# Shaping a minibinder for a Micromonosporaceae nucleoid-associated protein

How can one small protein satisfy an exposed strand edge, a hydrophobic patch and a rim of mixed charges all at once? The strand calls for backbone hydrogen bonds, the patch for nonpolar cover, and the charges for water or a partner. This is the problem posed by the site on nucleoid-associated protein GA0070215_12938, from Micromonosporaceae.

Target sequence: MTPELQQLLDRAQAFEQSMRDAQDTLARSVVTGRSADGAVTMVVSGLGRLQAVRVDPDVFDRRDPEALQDAIAQAVRAAAASAGALAEQKLGPVEITLH

Starting binder sequence: MKVEVVEKDGWMEIRALEFIPLEDLGKKFLEAFKAYVKADKEARRKGEKKSRKELRDILMKLLREYL

All structures and outcomes here are computed predictions, and none comes from an experiment.

The 67-residue binder lays its second strand alongside target residues Q51 to V55. Its first helix reaches target L50, F60, L68 and I72, and its second sits near target P57 to D61. Each variant makes one or more swaps in the template, meaning the best design so far, and is compared with it. Swaps carry forward only when a variant becomes the template.

## 1. What does F33->L/R44->P do?

This variant scores far below the starting design and has no reliable modelled pose. In the template's first helix, F33 contacts target V59, F60, R63, P65 and L68, while binder R44 sits near the like-charged target R63. Proline removes that repulsion but may disrupt the helix, and leucine offers less surface than phenylalanine. Either swap could be responsible.

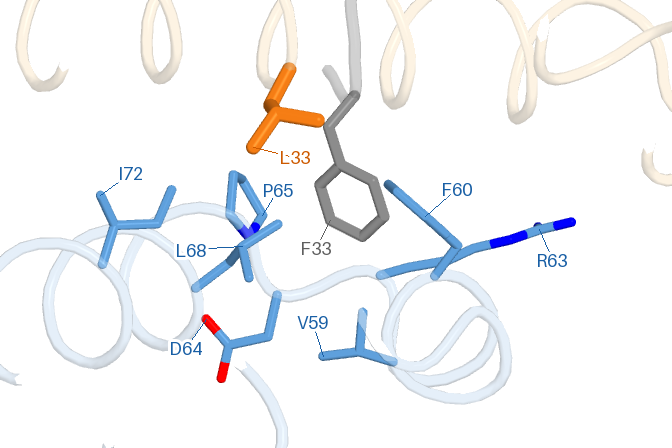
F33->L near target V59, F60, P65 and L68, with the old side chain gray, the new one orange and target residues blue. Here and below, any dashes link polar atoms that lie close in one sampled model; the description keeps to bonds found in a majority of the models.

## 2. How does E13->Y/E18->D fare?

The pair is predicted to be deleterious. Binder E13, on the second strand, forms a salt bridge with target R54, whereas loop residue E18 has no consistent partner. The variant's placement is uncertain, but giving up the charge at position 13 seems the likelier cause.

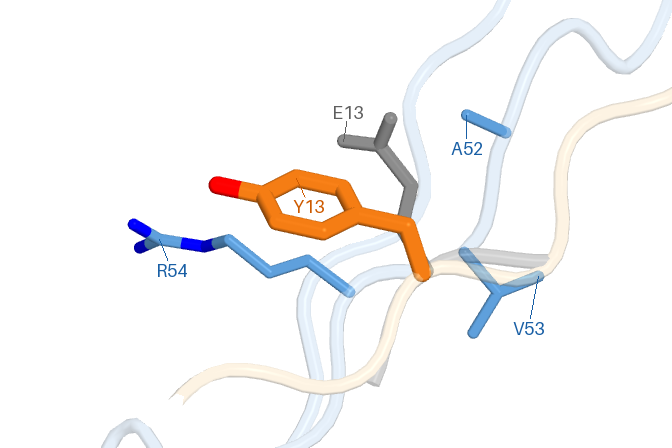
E13->Y beside target A52, V53 and R54.

## 3. What follows from I14->L/L22->I?

The result is expected to be a weaker binder, and its position on the target is unresolved. In the template, I14 shares a backbone hydrogen bond with target V53, and L22 rests against target L50 and V76 from the first helix. Both swaps preserve size and hydrophobicity, which suggests that branching matters at one or both positions.

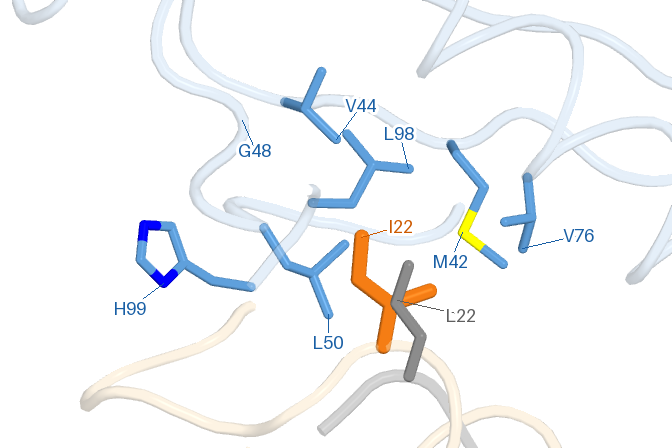
L22->I among target M42, V44, L50 and V76.

## 4. What is the effect of R52->L?

This swap is predicted to destabilize the complex. From the second helix, binder R52 touches target P57 and forms salt bridges with target D58 and D61. Leucine, short, branched and nonpolar, is plausibly a poor match for this acidic edge, although there is no dependable pose to show where it would sit.

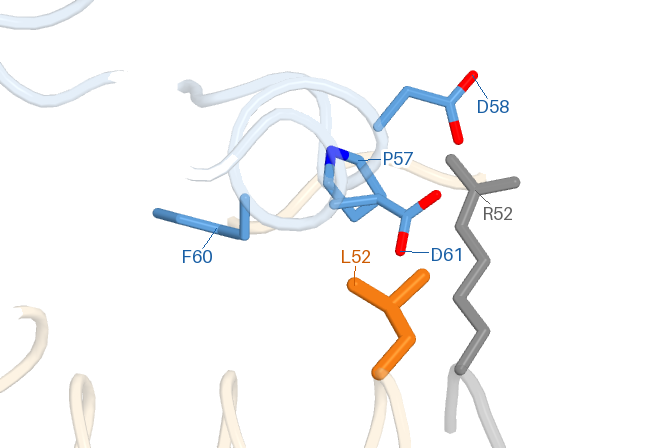
R52->L near target P57, D58, F60 and D61.

## 5. Where does M12->R/D40->G rank?

It scores far below the template, with no settled binding arrangement. Binder M12 pairs its backbone with target V55 and lays its side chain against V55 and F60, while D40, in the first helix, forms a salt bridge with target R63. The variant both puts a charge into a nonpolar contact and replaces a charge partner with a poor helix former, so the cause cannot be separated.

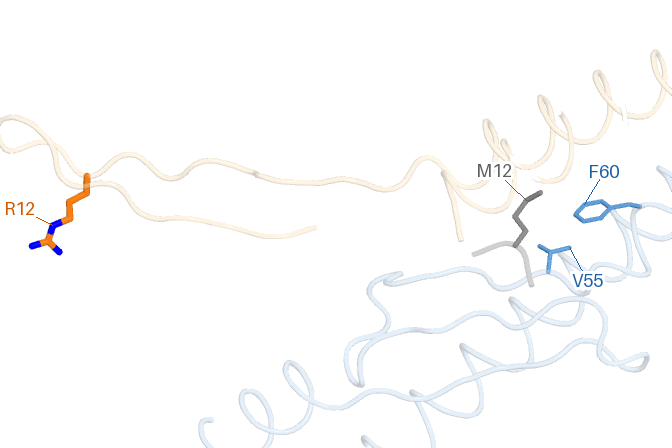
M12->R by target V55 and F60, with the variant superimposed on the template's pose.

## 6. What happens with F19->D/L22->E/Y36->F?

Together these swaps are predicted to be deleterious. In the binder's loop, D19 gains a salt bridge with target R49. However, E22 loses target L50 and holds a carboxylate against nonpolar target V76. In the same helix, F36 lacks the hydroxyl that bonded to the backbone of target F60, and now only grazes that residue. Some contacts with target P57 and R63 also disappear, and the losses appear to outweigh the new charge pair.

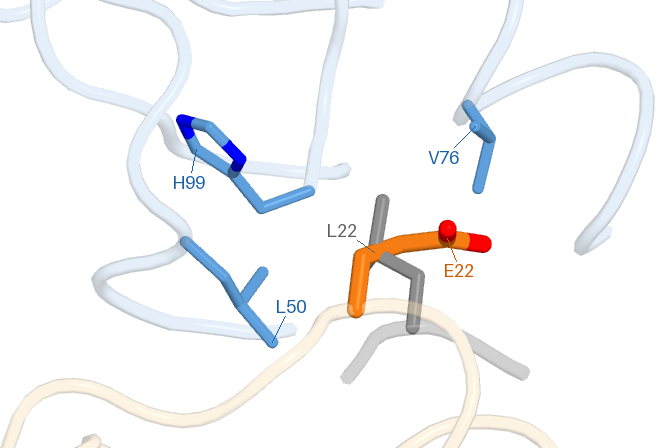
L22->E with target L50, V76 and H99.

## 7. How does E13->K/I14->T/K34->T compare?

This variant is expected to be a much weaker binder, and it cannot be placed reliably. Lysine at binder position 13 would face target R54 with a like charge instead of a salt bridge. Threonine makes position 14 more polar beside target V53, and shortens the first-helix side chain at 34 that touched target P65. The charge reversal is a reasonable suspect, but it is not tested alone.

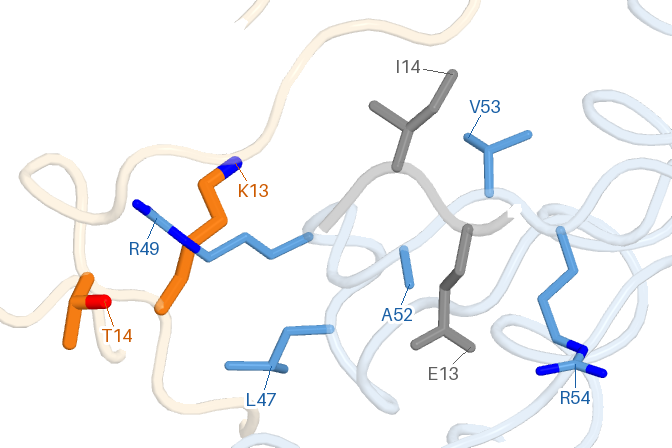
I14->T and E13->K near target A52, V53 and R54, with the variant overlaid on the template's pose.

## 8. What does L25->F do?

The swap is predicted to stabilize the complex, and this variant becomes the template. In the first helix, binder L25 contacts target L50, whereas F25 reaches target M42 and V53. Binder I20 now meets target L50, although F33 loses target F60 and R63. The larger ring probably fills this hydrophobic patch more completely.

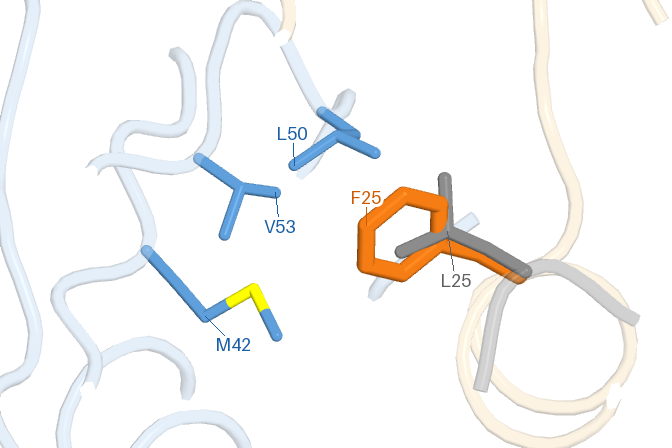
L25->F among target M42, L50 and V53.

## 9. What is the effect of P21->I?

It is predicted to be strongly deleterious, leaving no trustworthy pose. Binder P21 only brushes target H99, so its contacts do not explain the drop. It sits just before the first helix, where proline's restricted backbone may help set the shape of the loop.

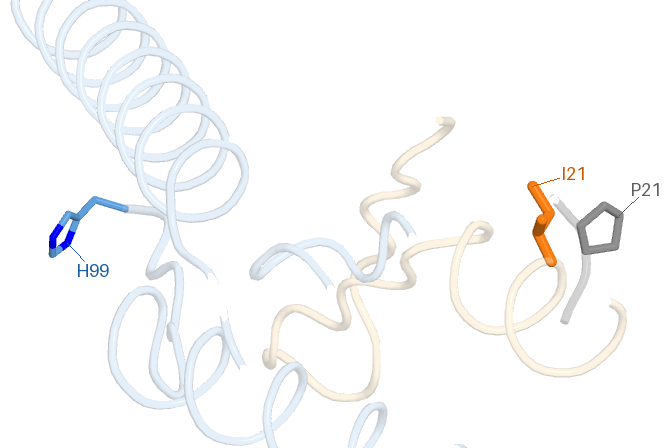
P21->I beside target H99.

## 10. How does M12->I/R52->M fare?

The pair is predicted to be neutral and is not carried forward. Binder I12 keeps the backbone bond to target V55 and the contact with F60, but its side chain no longer meets V55. Binder M52 trades the salt bridges for close contact with target F60 and D61, and I20 loses target L50. Flexible methionine may make up for the missing charge, or the swaps may offset each other.

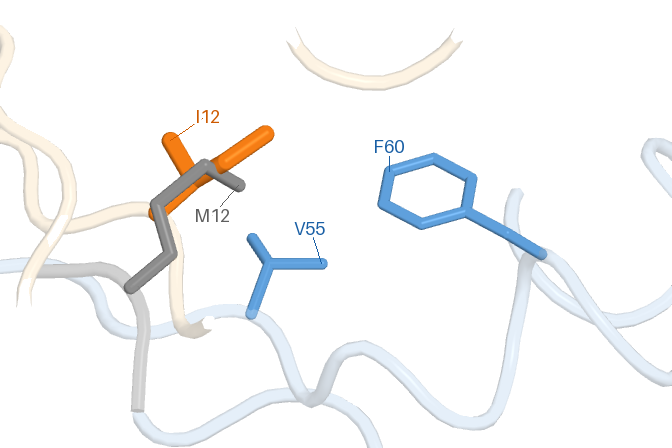
M12->I next to target V55 and F60.

## 11. What follows from R15->P?

The variant scores below the template. Either residue at binder position 15 only skims target Q51 and A52, but the surroundings change. Binder L17 picks up target L50, Q51 and A52, while binder A16, I20 and R44 lose side-chain contact with target Q51, L50 and R63, respectively. Proline lacks an amide hydrogen and may distort the strand that pairs with the target.

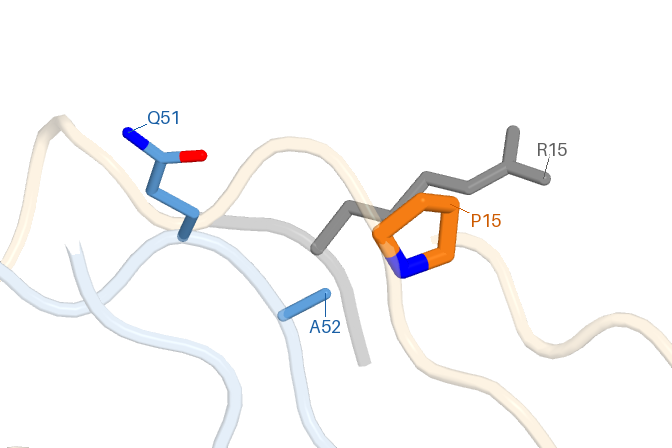
R15->P alongside target Q51 and A52.

## 12. What happens with M12->V/L55->K?

This variant is expected to be a stronger binder, so both swaps join F25 in the template. Binder V12, a residue well suited to strands, retains the backbone bond to target V55 and the contact with F60. In the second helix, L55 hardly reaches the target, but K55 forms a salt bridge with target D61, despite lying near the positive target R63. Either swap, or both, could supply the gain.

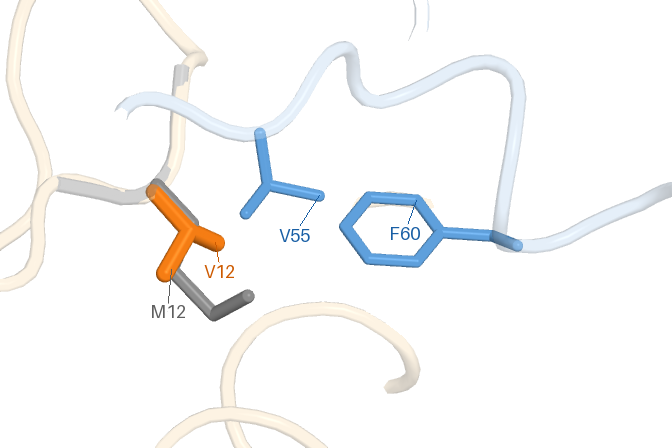
M12->V next to target V55 and F60.

## 13. Where does V12->R/E18->Q rank?

It scores far below the template, and its binding geometry is uncertain. Binder E18 has only a glancing contact with target R49, whereas V12 lies against target F60. Arginine at position 12 also accompanies the large drop in variant 5, which suggests that a long, charged side chain does not fit here, though neither variant isolates it.

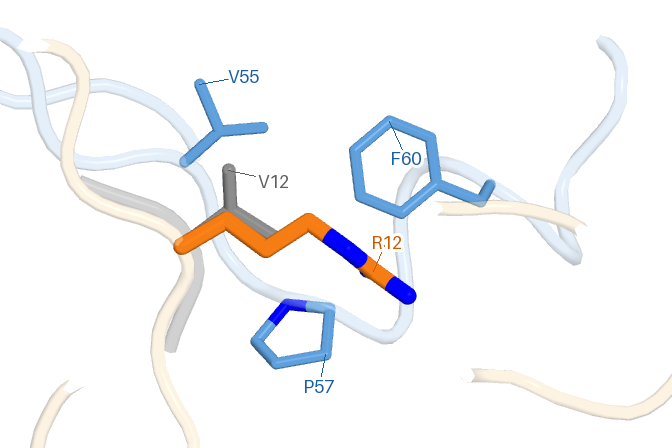
V12->R near target V55, P57 and F60.

## 14. What does R52->Q do?

The swap is predicted to be neutral, and the template keeps R52. Glutamine gives up the salt bridges to target D58 and D61 and makes only light contact nearby, while binder F25 loses target M42. The charge at 52 thus seems dispensable in this template, perhaps because binder K55 also offers one to target D61.

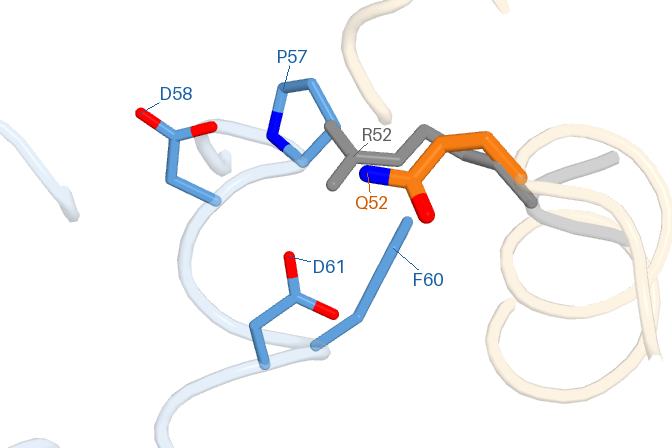
R52->Q near target P57, D58, F60 and D61.

## 15. How does W11->D/R15->M/Y36->I compare?

The combination is predicted to destabilize the complex greatly. On the binder's second strand, W11 spreads across target R54 to P57, and aspartate replaces that broad cover with a like charge near target D56. Binder I36 loses the tyrosine's contact with target F60, and binder R56 moves from F60 to P57. Position 15 stays peripheral, so the other two swaps are the likelier causes.

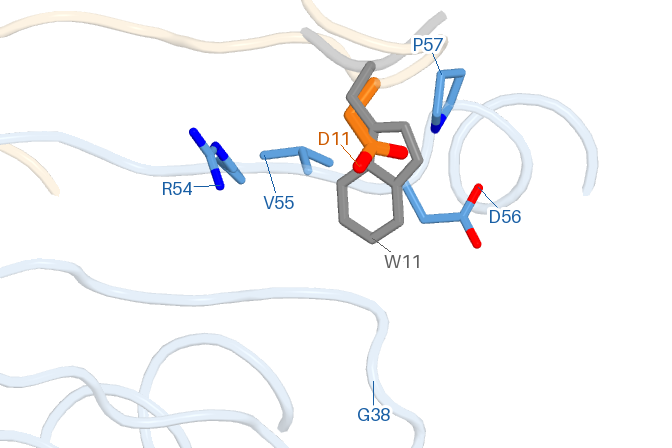
W11->D beside target R54, V55, D56 and P57.

## 16. What is the effect of R52->Y?

A weaker binder is expected. Binder Y52 still touches target P57 but makes no salt bridges, and F25 loses target M42. Glutamine incurs the same losses without a penalty, so these contacts do not explain the difference. A rigid ring may fit the acidic edge less well than a flexible chain.

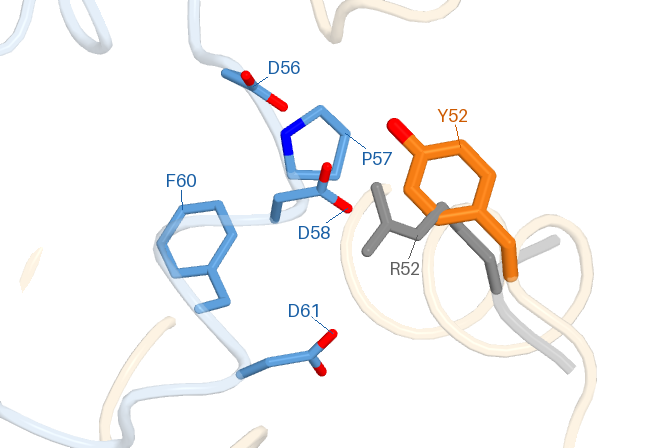
R52->Y near target P57, D58, F60 and D61.

## 17. How does F19->W fare?

This variant scores about level with the template and is set aside. Both rings lean on target R49 from the binder's loop, so the extra aromatic surface appears to add little.

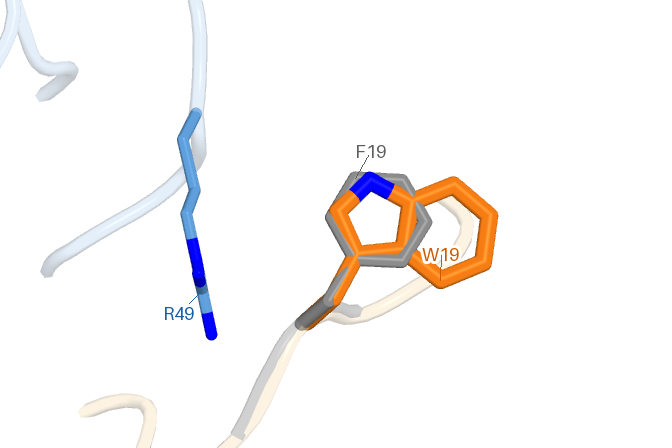
F19->W beside target R49.

## 18. What happens with F19->D/F33->A/D40->V?

The trio is predicted to be beneficial and enters the template, with the binder shifting on the target. Binder D19 adds a salt bridge to target R49. A33 meets target Q69 in place of V59, P65 and L68, and V40 exchanges the salt bridge with target R63 for contact with P65.

Along the strand, binder V12, I14 and A16 gain side-chain contact with target V55, V53 and L50, respectively. Binder E13, L22 and F29 lose close packing against target R54, L50 and V55. The small alanine may let the helix settle differently, but no swap can be credited alone.

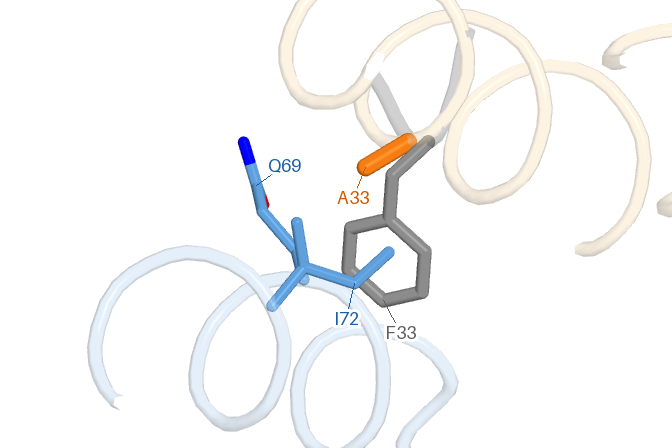
F33->A near target Q69 and I72, with the previous binder superimposed on the new pose.

## What does this target want from a binder?

Variant 18 is the best design overall, carrying M12->V/F19->D/L25->F/F33->A/D40->V/L55->K. It scores far above the start, and its interface is predicted with confidence.

Final binder sequence: MKVEVVEKDGWVEIRALEDIPLEDFGKKFLEAAKAYVKAVKEARRKGEKKSRKEKRDILMKLLREYL

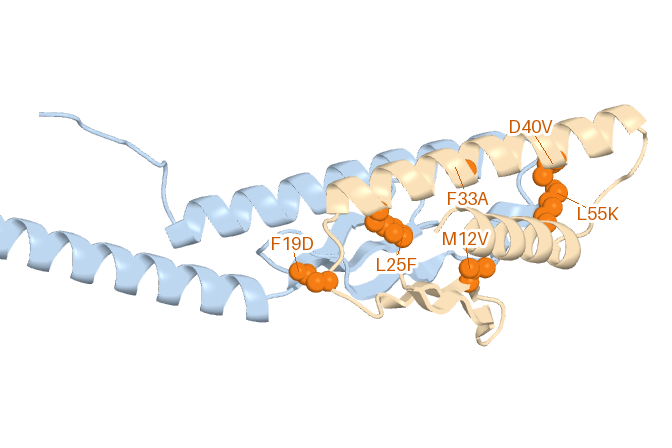
The whole final complex, with the target pale blue, the binder pale orange and side chains that differ from the start as orange spheres.

The predictions favor a regular binder strand whose positions 12, 14 and 16 make backbone hydrogen bonds with target V55, V53 and Q51. Along it, they point to a broad aromatic at 11, a nonpolar residue at 12 and an acid at 13 facing target R54, though all three preferences are inferred from combined swaps.

In the first helix, hydrophobic L22, F25, F29 and L30 cover the patch around target M42, V53 and I72, and phenylalanine at 25 is the only gain traced to a single swap. Binder Y36, R56 and L59 gather around target F60. Alanine at 33, valine at 40 and an acid at 19 are favored as a set.

Near target D58 and D61, the predictions accept flexible side chains at binder position 52, charged or not. Lysine at 55 is favored together with valine at 12, although in the final pose it contacts target F60 and no longer bridges to D61.

The predictions argue against leucine or tyrosine at binder position 52, proline at 15 and isoleucine in place of P21. With less certainty, they also disfavor proline at 44, positive charge at 12 or 13, and acids at 11 or 22.